Shaping an antibody Fv against a helix-turn-helix regulator

The target is a helix-turn-helix transcriptional regulator from Micrococcales, possibly just one domain of it. The site covers two helical stretches, the loop between them and nearby strand residues. Nothing here is measured: every structure and every change in binding comes from a model.

Target sequence: MTTSISISRPTLNSIAERLAAIERDISSTRVPVLDSLLTPPALAGQLDVTERTLSEWRITGRGPAFIRLGKTVRYRSAAVEAWLLSQEHRSTSEEVRY

Starting Fv: VH: QVQLQESGAELVRPGASVKLSCKASGYSITDSTMNWVKQRPGQGLEWIGNIIPEVDKINYNQKFKDKATLTVDKSSNTAYIQLSSPTSEDSAVYYCTRFYDDDDYWGQGTTLTVSA VL: DIQLTQSPALMSASPGEKVTMTCSASSSISSVYWYQQKPRSSPKPWIYLTSKLASGVPARFSGSGSGTSYSLTISSMEAEDAATYYCQQSEGSTETFGGGTKLELK

Antibody residues carry HC (heavy chain) or LC (light chain) and are numbered sequentially along each chain. Unprefixed residues belong to the target. Each variant is built on, and compared with, the template, meaning the best design so far.

1. Problem: HC D31 only grazes P41, and LC S31 only grazes E56. What do HC D31Y and LC S31Y do? Solution: The pair is predicted to strengthen binding and becomes the template. HC Y31 remains marginal, while LC Y31 lies against E56 and T60. That added helix coverage is the likelier cause, though neither mutation is tested alone.

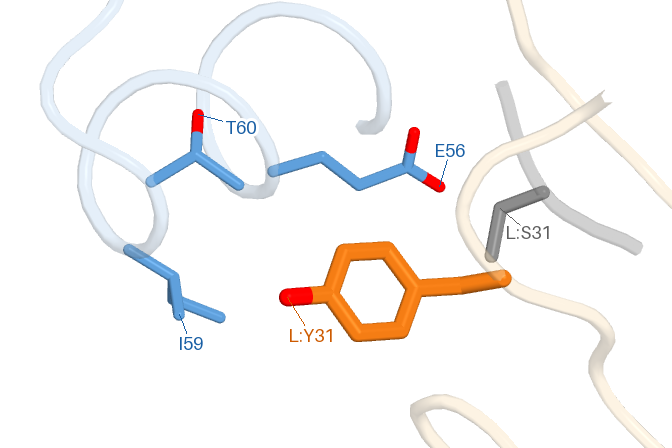
LC S31Y beside E56, I59 and T60, with the old side chain gray, the new one orange and target residues blue. Each close-up shows one of several predicted models, with close polar atoms joined by dashes; only those that persist from model to model count as bonds in the text.

2. Problem: LC Y33 rests on R52 and hydrogen-bonds to E56. How does LC Y33F compare? Solution: It is predicted to bind more weakly. The ring still meets R52, so the missing hydroxyl and its bond to E56 probably explain the loss.

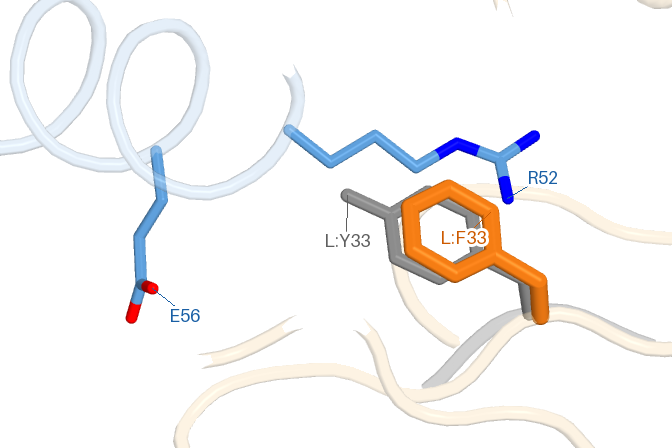
LC Y33F with R52 and E56.

3. Problem: HC D104 forms a salt bridge with R52. What follows from the charge reversal HC D104K? Solution: It is predicted to boost binding and is carried forward. The lysine hardly reaches R52, but the HC F99 backbone now hydrogen-bonds to that arginine, and HC Y100 settles against T50 and E51. A rearranged CDR-H3 may outweigh the lost bridge.

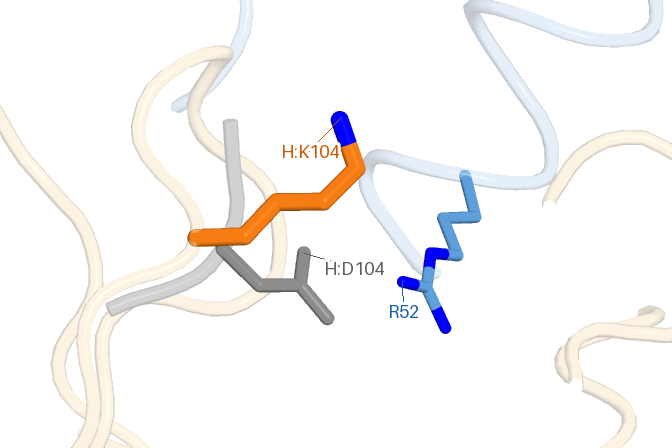
HC D104K near R52, with the old binder laid onto the new pose.

4. Problem: HC V55 touches A42, HC Y100 covers T50, E51 and R52, and HC K104 skims R52. LC S90 rests on R52 and bonds to T50 and T53 through its backbone. What about HC V55I, HC Y100R, HC K104E and LC S90Y together? Solution: This variant is predicted to bind more tightly, making it the new template. HC I55 extends to G45, HC R100 bonds to the K71 backbone, and HC E104 restores a salt bridge to R52. LC Y90 spreads over T50, R52 and T53 and takes over the E56 hydrogen bond from LC Y33. Any of these could contribute.

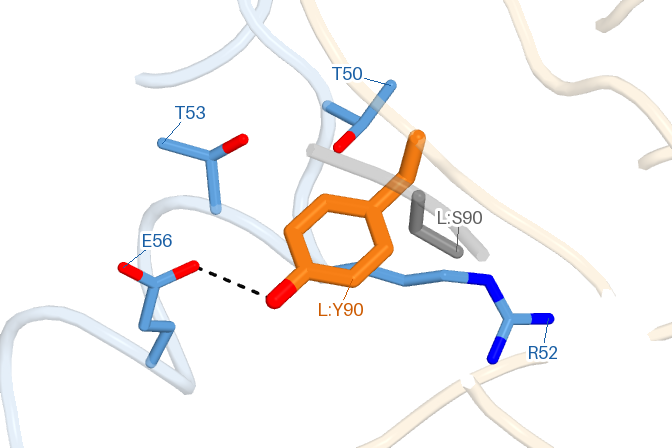
LC S90Y among T50, R52, T53 and E56.

5. Problem: HC S32 brushes P41, while LC Y90 spans T50, R52, T53 and E56. What happens with HC S32G and LC Y90Q? Solution: Predicted binding weakens sharply. Glutamine keeps T50 and R52 but gives up T53 and E56, and the salt bridge from LC E95 to R52 disappears. Losing the ring plausibly matters, although glycine may also loosen CDR-H1.

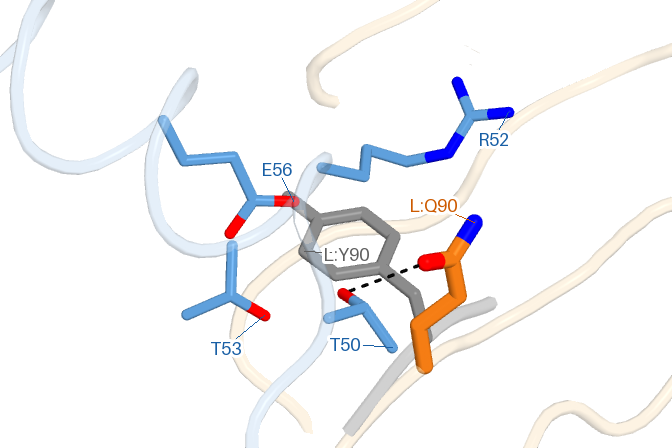
LC Y90Q with T50, R52, T53 and E56.

6. Problem: HC S28 has no lasting target contact, and LC Y31 lies on E56 and T60. How do HC S28T and LC Y31P fare? Solution: They are predicted to diminish binding. The threonine makes no lasting contact either, and proline reaches E56 but not T60, suggesting it covers too little of the helix.

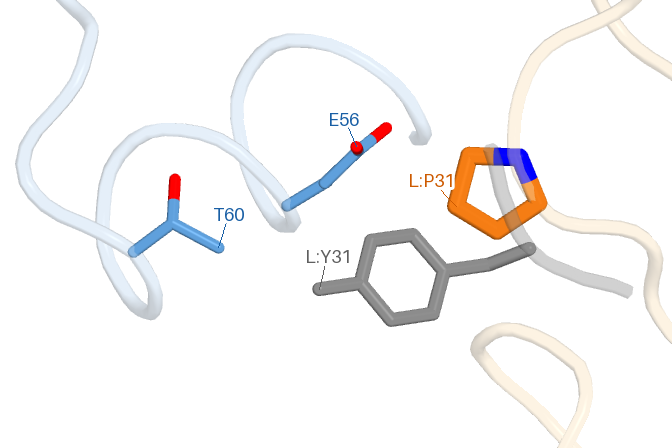
LC Y31P beside E56 and T60.

7. Problem: HC I55 touches A42 and G45, and HC K57 engages G45 and D48. HC D101 bonds to S55 and pairs with R58, while LC G92 meets T50 backbone to backbone. What comes of HC I55L, HC K57N, HC D101W and LC G92Y? Solution: The variant is predicted to bind far more weakly, and it cannot be placed reliably on the target. Removing salt-bridging charges while adding bulky rings may be responsible, but no single mutation can be blamed.

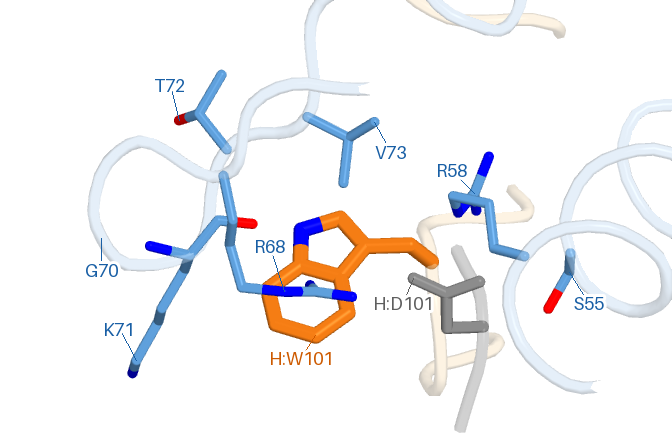
HC D101W near S55, R58, R68 and G70 to V73, with the variant laid onto the earlier design's pose.

8. Problem: HC T33 hydrogen-bonds to E51, and LC Y90 covers the stretch around R52. What is the effect of HC T33S with LC Y90H? Solution: The combination is predicted to weaken binding. Serine retains the E51 bond, and histidine bonds to T50, T53 and E56. However, the smaller ring no longer packs against T50, and LC E95 releases R52, so the polar contacts may not compensate.

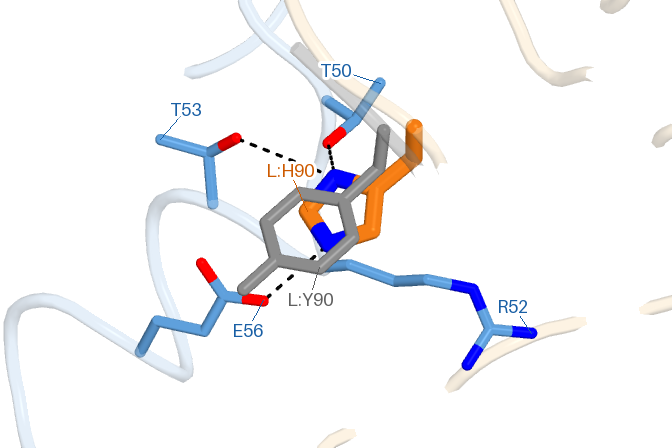
LC Y90H amid T50, R52, T53 and E56.

9. Problem: HC T33 bonds to E51, HC F99 lies across E51, R52 and S55, HC D101 holds S55 and R58, and LC S30 grazes E56. Where do HC T33N, HC F99L, HC D101S and LC S30N lead? Solution: They are predicted to diminish binding greatly. No dependable pose emerges, so contacts cannot explain the result. Stripping CDR-H3 of both a ring and a charge is one possibility.

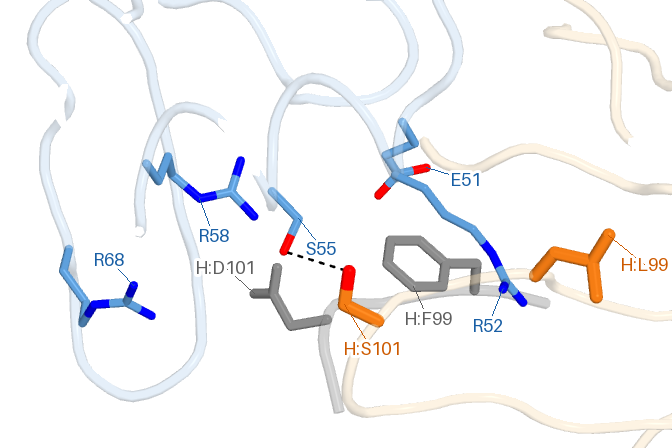
HC F99L and HC D101S with E51, R52, S55, R58 and R68.

10. Problem: HC I55 sits on A42 and G45, and HC R100 bonds to the K71 backbone. What changes with HC I55R and HC R100Y? Solution: Weaker binding is predicted. HC R55 keeps only A42, and HC Y100 merely skims K71 and T72. The small helix residues probably suit a compact hydrophobic partner, though the lost backbone bond may also count.

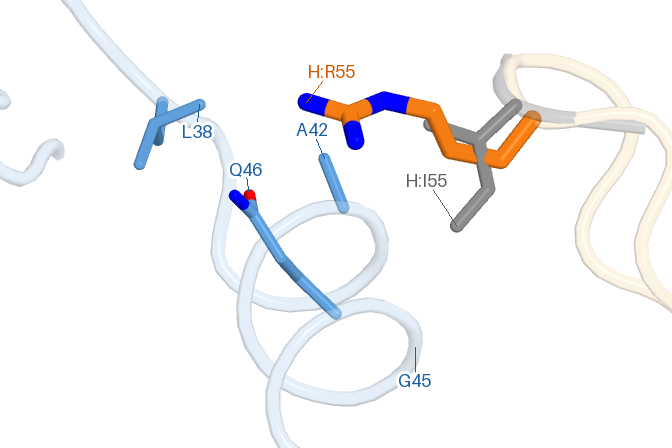
HC I55R near L38, A42, G45 and Q46.

11. Problem: LC Y90 packs against T50, R52 and T53 and bonds to E56. What does the lone reversion LC Y90S show? Solution: It is predicted to bind more weakly, isolating a contribution from this tyrosine. Serine loses the T53 packing and the E56 bond, while HC R100 and HC D101 let go of K71 and S55. The ring may steady the wider pose.

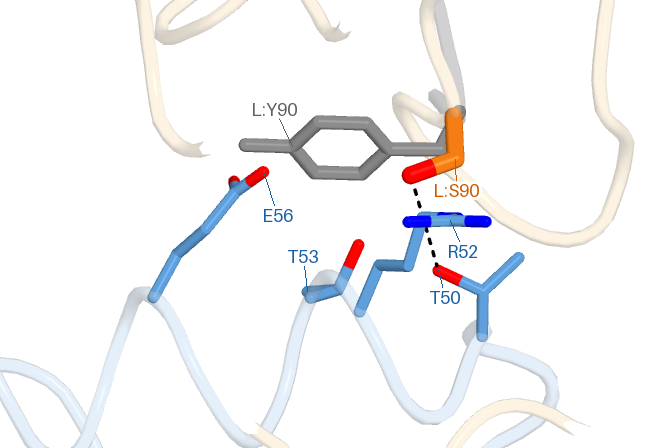
LC Y90S with T50, R52, T53 and E56.

12. Problem: HC N59 grazes D48 and LC S93 rests on it, HC F99 covers E51, R52 and S55, and HC R100 reaches K71. How about HC N59T, HC F99W, HC R100D and LC S93T? Solution: This set is predicted to weaken binding substantially. HC W99 and LC T93 keep their partners, but HC T59 and HC D100 have no steady ones. LC Y90 also loses T53 and E56, perhaps because the bulkier tryptophan shifts the fit around R52.

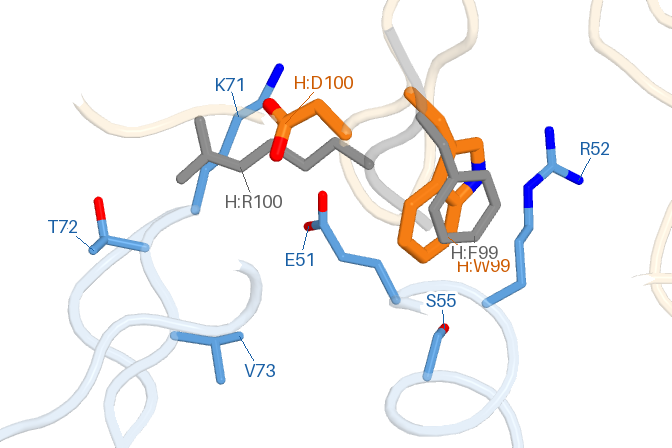
HC F99W and HC R100D with E51, R52, S55 and K71 to V73.

13. Problem: HC I52 touches P41, LC S30 skims E56, LC Y31 covers E56 and T60, and LC Y90 bonds to E56. What results from HC I52L, LC S30Y, LC Y31D and LC Y90F? Solution: The variant is predicted to bind much more weakly. HC L52 keeps P41, and LC Y30 finds R62. But LC D31 puts a negative charge beside E56, and LC F90 cannot hydrogen-bond to that glutamate, both plausible penalties.

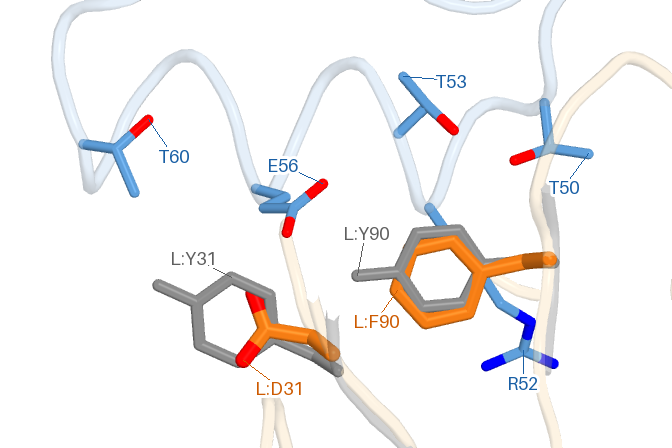
LC Y90F and LC Y31D near T50, R52, T53, E56 and T60.

14. Problem: HC E54 bonds to and packs against T39, and LC G92 shares a backbone hydrogen bond with T50. What do HC E54K and LC G92S bring? Solution: Predicted binding falls steeply. Lysine has no steady partner, and serine only brushes D48, V49 and T50. Glycine may permit a close backbone approach that a side chain prevents, but losing T39 could matter as much.

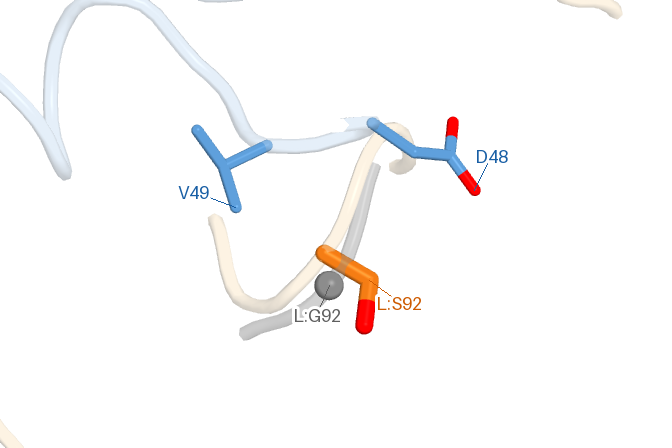
LC G92S beside D48 and V49.

15. Problem: HC K57 bonds to the G45 backbone and pairs with D48, while LC K52 leans on I59. How do HC K57H and LC K52L perform? Solution: They are predicted to weaken binding. Histidine hardly meets G45, and leucine leaves I59. Both replacements probably lack lysine's reach, and the mostly neutral histidine forms no salt bridge.

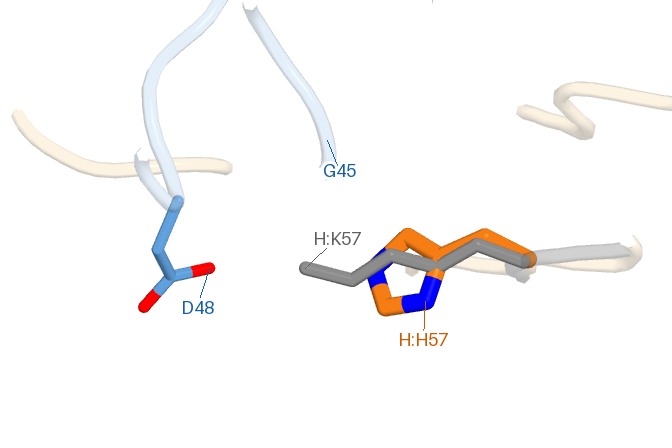
HC K57H with G45 and D48.

16. Problem: HC E104 pairs with R52, which LC Y90 also covers. What happens when HC E104D accompanies LC Y90S? Solution: The pair is predicted to bind far more weakly, a larger drop than with LC Y90S alone. The salt bridge survives, yet HC F99 loses E51 and S55. The shorter acid may hold CDR-H3 in a less favorable position.

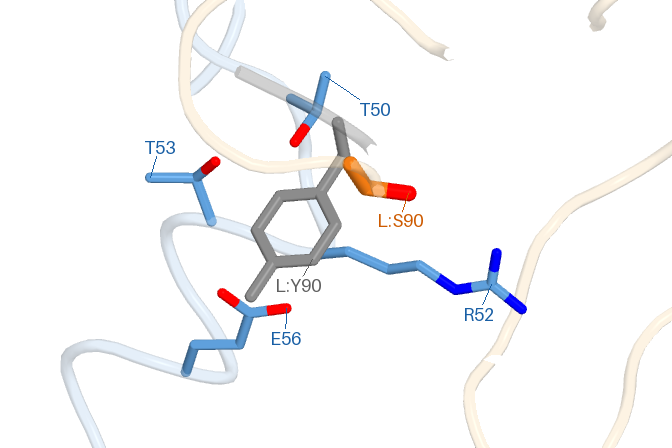
LC Y90S near T50, R52, T53 and E56.

17. Problem: HC F99 lies over E51, R52 and S55, and LC Y31 over E56 and T60. What is the result of HC F99Y with LC Y31T? Solution: These mutations are predicted to diminish binding. HC Y99 keeps its packing and adds a bond to S55, while LC T31 loses T60 and scarcely reaches E56. The missing LC ring is the likelier cause, though it is not isolated.

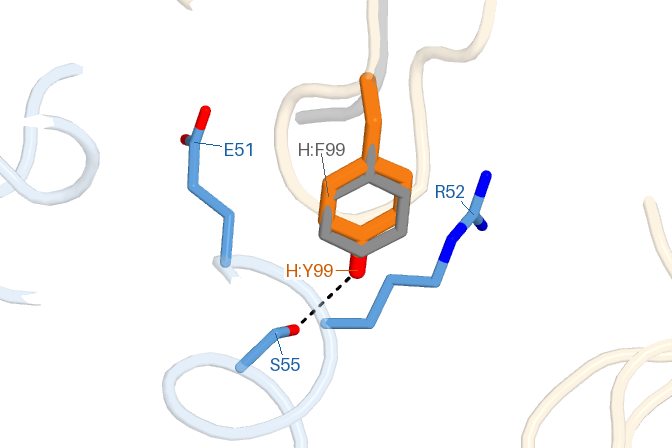
HC F99Y with E51, R52 and S55.

The best design overall is variant 4, which differs from the start by HC D31Y, HC V55I, HC Y100R, HC D104E, LC S31Y and LC S90Y. It is predicted to bind far more tightly than the starting Fv, with moderate confidence in the modelled interface.

Final Fv: VH: QVQLQESGAELVRPGASVKLSCKASGYSITYSTMNWVKQRPGQGLEWIGNIIPEIDKINYNQKFKDKATLTVDKSSNTAYIQLSSPTSEDSAVYYCTRFRDDDEYWGQGTTLTVSA VL: DIQLTQSPALMSASPGEKVTMTCSASSSISYVYWYQQKPRSSPKPWIYLTSKLASGVPARFSGSGSGTSYSLTISSMEAEDAATYYCQQYEGSTETFGGGTKLELK

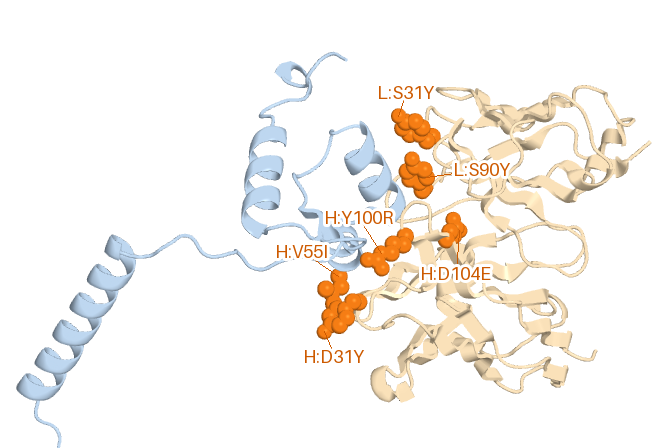
The final complex, with the target pale blue, the binder pale orange and side chains that differ from the start as orange spheres.

What does this target want? The predictions favor surrounding R52 with aromatic rings at HC F99, LC Y33 and LC Y90, a hydrogen bond from LC Y35, and acids at HC E104 and LC E95. Tyrosine at LC 90 has direct support, probably because it combines broad packing with a bond to E56. At HC 104, a salt bridge alone is not enough: lysine beats aspartate in an earlier template, so the loop's arrangement seems to count too.

With less certainty, since these mutations come in groups, the predictions favor tyrosine at LC 31 over E56 and T60, isoleucine at HC 55 against A42 and G45, and glycine at LC 92 beside T50. They also favor keeping HC E54 for T39, HC K57 for D48, HC R100 for the K71 backbone and HC D101 for S55 and R58. They argue against shrinking the tyrosines at LC 31 and LC 90, removing hydroxyls that reach E56, or placing an acid next to that glutamate.